Q: The target is nucleoid-associated protein LL0120 from Lactococcus lactis subsp. lactis: MMNMQSMMKQAQKLQKQMQVSQEEIANTTFVGKSAQDLVTVEFSGDRTLKSLDIKPDVIDPEDPETLQDMVTDAVNDALSQIEKVTEQKLGKFTKGLPF

The starting minibinder is: SQADFEALLVIMFVGARFLAPNTKDKKLKKALKPVVKEGERLVENNEGGEKKVQKVLKKFKKILDETAKKDDGLRFTVRAFQNKIEKVDQ

In silico complex, binder last:
Amino acid sequence: MMNMQSMMKQAQKLQKQMQVSQEEIANTTFVGKSAQDLVTVEFSGDRTLKSLDIKPDVIDPEDPETLQDMVTDAVNDALSQIEKVTEQKLGKFTKGLPF
Amino acid sequence: SQADFEALLVIMFVGARFLAPNTKDKKLKKALKPVVKEGERLVENNEGGEKKVQKVLKKFKKILDETAKKDDGLRFTVRAFQNKIEKVDQ
Repeated sequence: MMNMQSMMKQAQKLQKQMQVSQEEIANTTFVGKSAQDLVTVEFSGDRTLKSLDIKPDVIDPEDPETLQDMVTDAVNDALSQIEKVTEQKLGKFTKGLPF
Repeated sequence: SQADFEALLVIMFVGARFLAPNTKDKKLKKALKPVVKEGERLVENNEGGEKKVQKVLKKFKKILDETAKKDDGLRFTVRAFQNKIEKVDQ
């Protein structure tokens, strides 16, 4: 078992590795899609929306709820991917915390 | 035990140093800076005793709770720190 100062140096190294991974995620583009690719969004890993593409086939003034649902699905798909990659990349570092 | 308080200090230090630059809420970011500084001071002075660690831990726990509510992007990491603290603080 290392002394506290050695544990803190290892912890600082771990924290820096986590920060690098977080920056990599933040700079990654994630593509979210609705059913049949009618709505496509691009997010950066920092959860910034970069683009929104809506195919004309889903644009119907008499049925706005379908477009609303598809945009919601595409956005949530992208955000779910960011969450999964965050868990995959950062989870190993949090397991490396003391004890 | 003394080893448990030292582990809590390390968990808080890593957590606060990671969360401070990544937290979007300015109040929470500002609140995390003293946690980092106090953690560094306690290590440099070899003061990982129960009272001082618990004082900083109470502050850090509140920040974690607020961050989980306000920042969806940090929820996984915040929960990971909360779980680690729970395991040691038993």

Where do they meet?

A: Mainly along binder helices 1 and 4. They cover a methionine-rich target helix from M4 to Q22, another helical stretch around L90 and T94, and loop residues L97 and F99. All structures and outcomes here are computed predictions, untested by experiment.

Q: The first trial is A80->L, where the helix 4 alanine touches target T94. What happens?

A: The design is predicted to bind more tightly and becomes the running best. Leucine lightly brushes target L90, G91, T94 and L97, probably filling a largely nonpolar space that alanine leaves open.

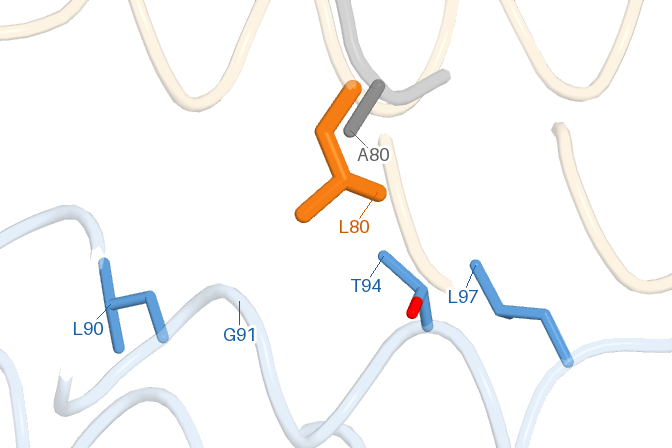
A80->L beside target L90, G91, T94 and L97, with the old side chain gray, the new one orange and target residues blue. Throughout, dashed lines are the polar contacts of just the one model drawn; the text follows the consensus of the predictions, so the two can differ.

Q: What about V14->Y + V88->F? Binder V14 sits against target A11, L14, Q15 and L97, and binder V88 against target F99.

A: It ranks far worse. Tyrosine keeps those neighbors, reaches target M18 and hydrogen-bonds to the target's F93 backbone, while phenylalanine still meets F99. Binder A7 and V10 lose target P98, so the added bulk may displace that loop, though either mutation could be responsible.

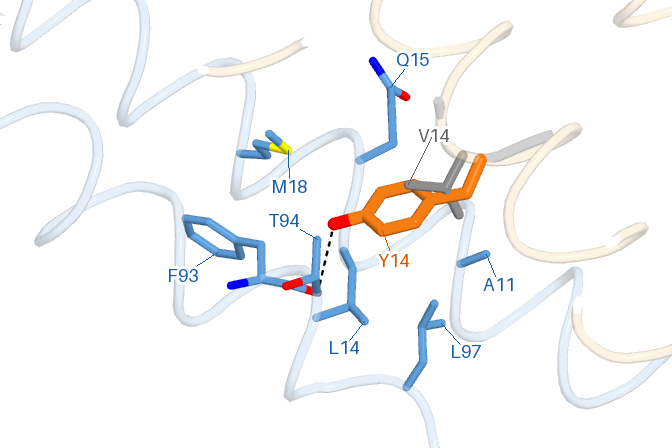
V14->Y among target A11, L14, Q15, M18, F93 and L97.

Q: And F13->Y + V56->I? Binder F13 contacts target M8, A11 and Q12; V56, in binder helix 3, has no steady partner.

A: The ranking hardly moves, so the running best stays. Tyrosine hydrogen-bonds to target Q12 but loses A11, perhaps an even trade. Isoleucine remains out of contact.

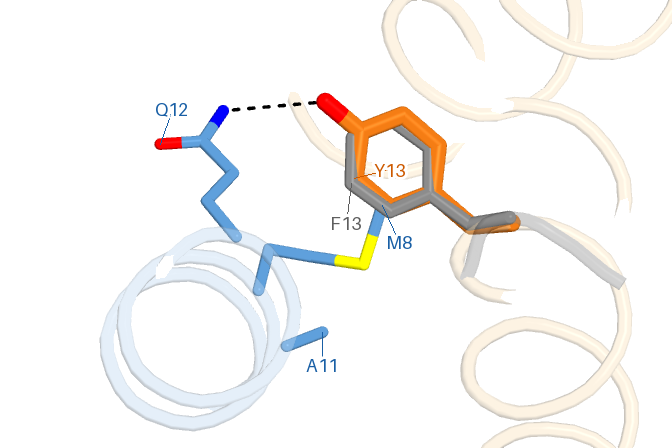
F13->Y beside target M8, A11 and Q12.

Q: Binder R75 forms a salt bridge with target E83. How does R75->N fare?

A: It is predicted to bind more weakly. The shorter, neutral asparagine finds no lasting partner. Losing the charge pair likely costs more than binder K24 gains through new contacts with target D46 and T48.

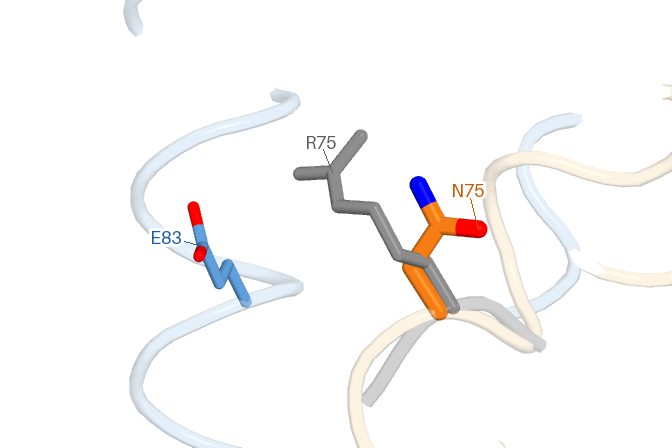
R75->N near target E83.

Q: Binder F76 lies across target T86, E87, L90 and G91. What does F76->V do?

A: It ranks about the same and is not kept. Valine touches target E83 and E87, while binder F18 and T77 pick up target L90, possibly compensating for the missing ring.

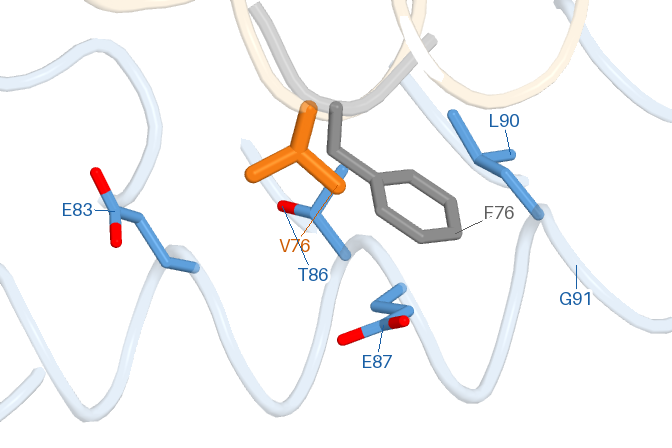
F76->V with target E83, T86, E87, L90 and G91.

Q: Next is N22->T + G73->Q + K84->F. Binder N22 hydrogen-bonds to target Q19, and G73 grazes target R47. Binder K84 touches target T94 and L97 and hydrogen-bonds to the T94 and F99 backbones.

A: This underperforms badly in silico. Threonine meets target Q22, glutamine target D46, and phenylalanine target T94, L97 and F99. The hydrogen bonds from binder positions 22 and 84 vanish, a plausible cause, although no mutation is isolated.

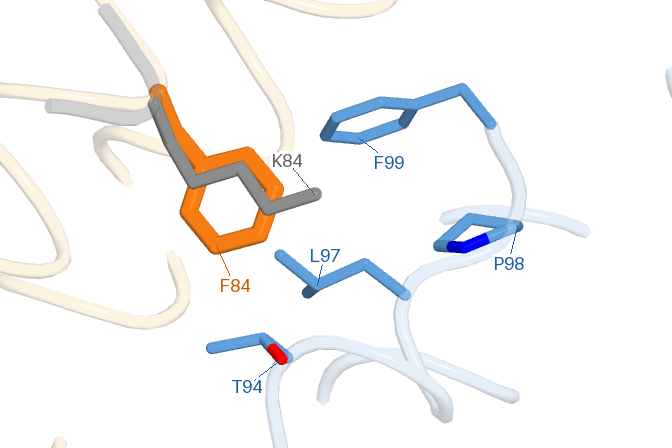
K84->F beside target T94, L97, P98 and F99.

Q: What of G48->V + D72->A + F76->V? Binder loop residue G48 has no steady contact, D72 skims target R47, and F76 covers target T86, E87, L90 and G91.

A: The combination ranks higher, and all three enter the running best. Binder V48 brushes target M4, A72 stays near target R47, and V76 meets target E83 and E87. Binder L80 settles against target L90 and G91, which may help. Since F76->V alone is neutral, the gain seems to need at least one of the others.

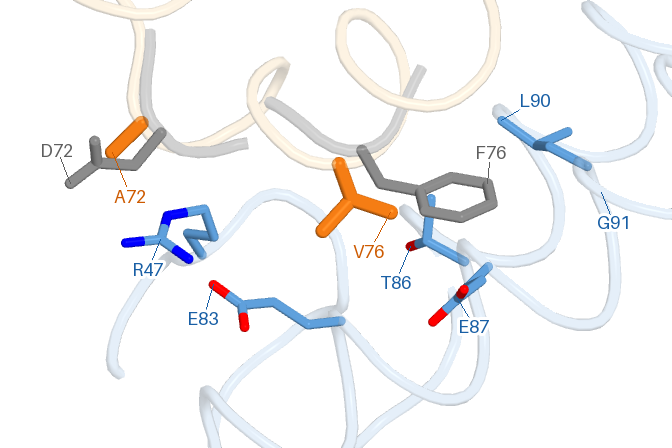
F76->V and D72->A with target R47, E83, T86, E87, L90 and G91.

Q: How about F18->S + E40->L + V43->S? Binder F18 contacts target M18, Q19, Q22 and L90. In binder helix 2, E40 grazes target M8, and V43 touches target M4, Q5 and M8.

A: It is predicted to destabilize the complex greatly. Binder S18 makes only a backbone hydrogen bond to target Q22, L40 brushes target M8 and Q12, and S43 loses target Q5. Binder N22 also loses its bond to target Q19. Removing a ring that spans both target helices is the likeliest cause, but the other mutations may contribute.

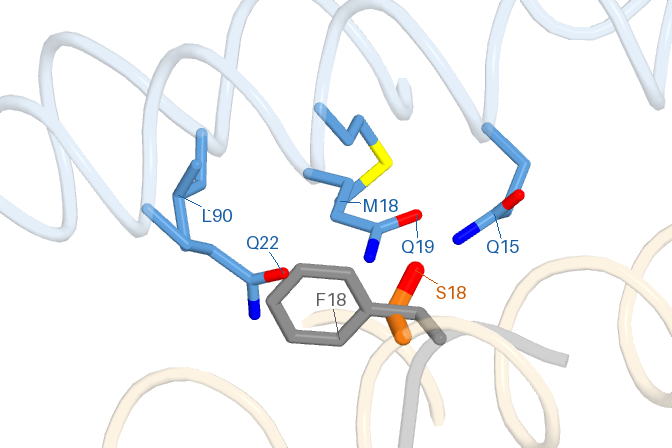
F18->S among target Q15, M18, Q19, Q22 and L90.

Q: And V14->I + A72->P? The valine touches target A11, Q15 and L97, and the alanine just reaches target R47.

A: This pair outperforms the running best in silico and replaces it. Both positions keep their partners, and binder K84 gains contact with target F99. Isoleucine's extra carbon may fill its space more snugly, though this trial cannot separate that from the proline's effect.

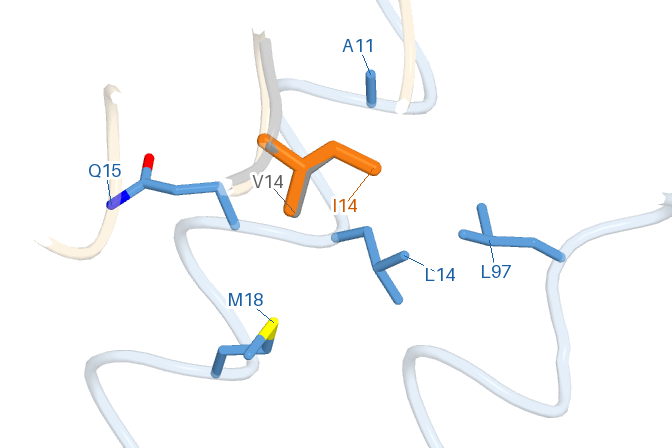
V14->I among target A11, L14, Q15, M18 and L97.

Q: What happens with I11->T + I14->V + G49->T? Binder I11 rests on target F99, I14 on target A11, Q15 and L97, and the binder's G49 has no steady partner.

A: The design ranks lower. Binder T11 shifts to target L97, V14 keeps the same neighbors, and T49 stays out of contact. Binder K84 loses its hydrogen bonds to the target backbone, suggesting that smaller helix 1 side chains support the target loop less well.

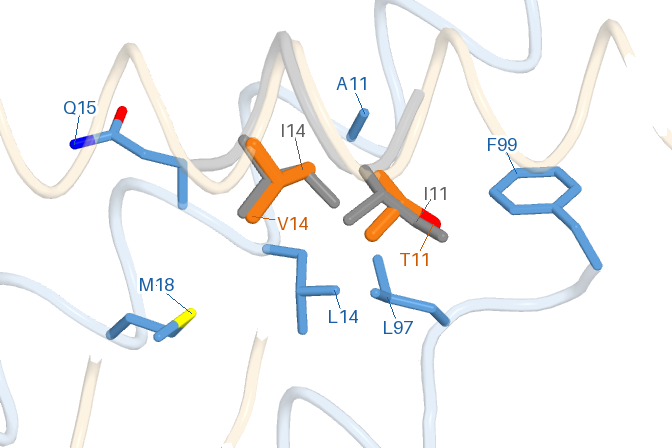
I14->V and I11->T with target A11, L14, Q15, M18, L97 and F99.

Q: And I11->T alone, changing the residue against target F99?

A: That is predicted to bind more weakly. Threonine only grazes target L97 and F99. These hydrophobic side chains apparently prefer the larger, nonpolar isoleucine.

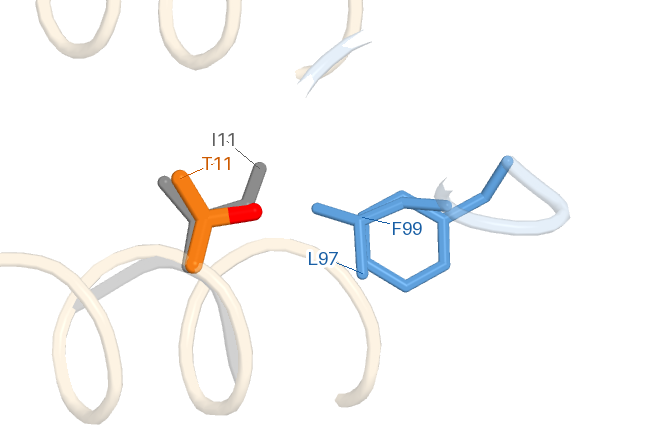
I11->T beside target L97 and F99.

Q: How does L9->V + P72->A do? The leucine lightly touches target M4, and the proline target R47.

A: It ranks about level, leaving the running best unchanged. Valine contacts target M4 and M8, and alanine brushes target R47 and E83, while binder I14 loses target Q15. Proline seems dispensable, unless the two effects cancel.

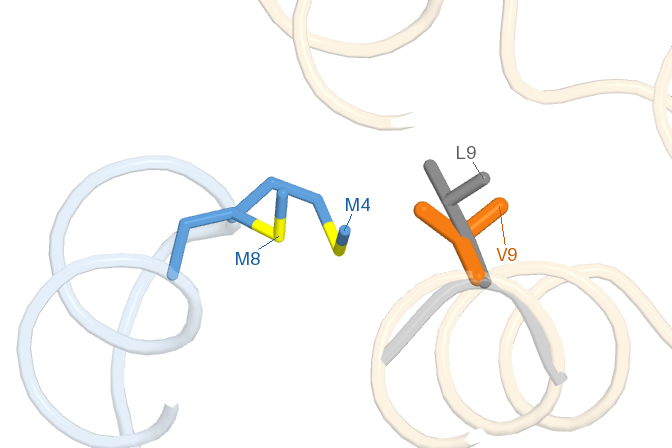
L9->V beside target M4 and M8.

Q: What about I14->V + D89->E? Binder I14 meets target A11, Q15 and L97; D89, in a binder loop, has no lasting contact.

A: The pair underperforms in silico. Valine retains those partners and glutamate finds none, but binder K84 loses its hydrogen bond to target T94 and its packing against F99. This supports a preference for isoleucine at position 14, without isolating it.

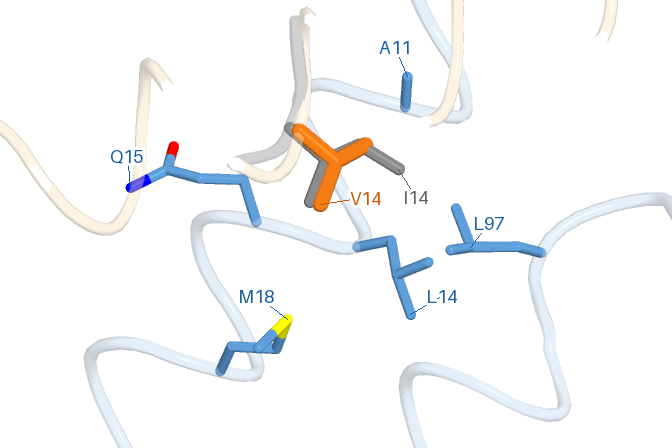
I14->V among target A11, L14, Q15, M18 and L97.

Q: Next is F13->Y + E38->A + R79->K. Binder F13 touches target M8, A11 and Q12, binder E38 has no steady partner, and R79 forms a salt bridge with target E87.

A: There is little change in rank, and none is kept. Tyrosine adds a hydrogen bond to target Q12, alanine makes no contact, and lysine lacks the salt bridge. The gain and loss may balance.

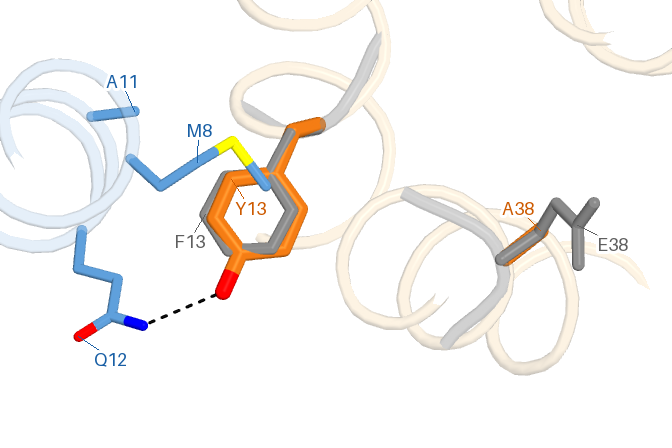
F13->Y and E38->A, with target M8, A11 and Q12.

Q: What does E38->A do by itself, at that helix 2 position off the interface?

A: It ranks slightly worse. Alanine does not touch the target either, so contacts do not explain the dip.

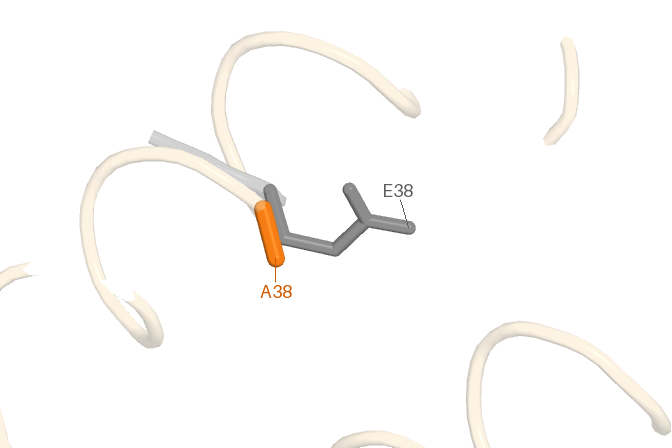
E38->A, with no target residue close enough to draw.

Q: And L9->V + E38->A + P72->A? The leucine skims target M4, the glutamate has no target partner, and the proline skims target R47.

A: This is predicted to destabilize the complex. Binder V9 rests on target M4, A38 stays clear, and A72 still grazes target R47. Binder V10, F13 and R17 lose target M7, A11 and Q12 respectively, so mild changes may add up to shift helix 1.

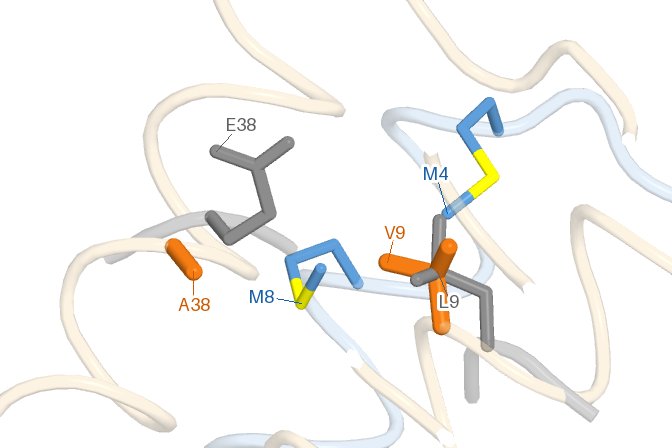
L9->V and E38->A, with target M4 and M8.

Q: Which design is best overall?

A: The one carrying V14->I + G48->V + D72->P + F76->V + A80->L, which ranks far better than the start and has a confidently predicted interface: SQADFEALLVIMFIGARFLAPNTKDKKLKKALKPVVKEGERLVENNEVGEKKVQKVLKKFKKILDETAKKDPGLRVTVRLFQNKIEKVDQ

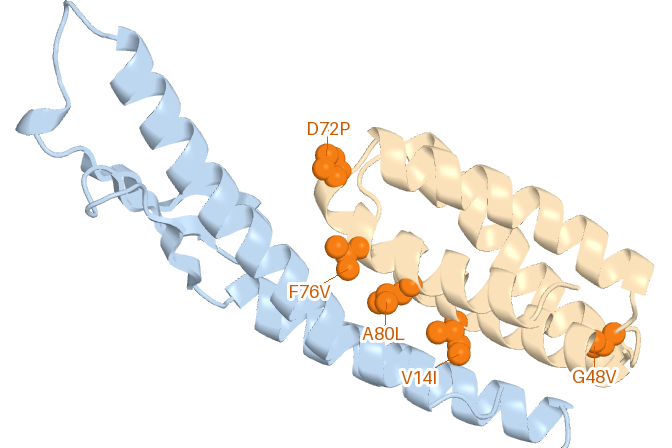
The whole final complex, target pale blue and binder pale orange, with side chains that differ from the start as orange spheres.

Q: What does this target want from a binder?

A: The predictions favor a closely fitted hydrophobic face. On binder helix 1, that means isoleucine at 11 against target F99, probably isoleucine at 14 between target A11 and L97, and phenylalanine at 18 spanning target M18 and L90. Position 13 appears to accept phenylalanine or tyrosine. On helix 4, leucine is favored over alanine at 80, while valine suffices at 76.

They also favor polar partners around that face: binder N22 for target Q19, K84 for the target backbone, and arginine at 75 near target E83, although that salt bridge is not steady in the final design. Avoid threonine at 11 and asparagine at 75, each of which ranks worse alone. Tyrosine at 14, serine at 18 and phenylalanine at 84 also look unfavorable, though that evidence comes only from combined mutations.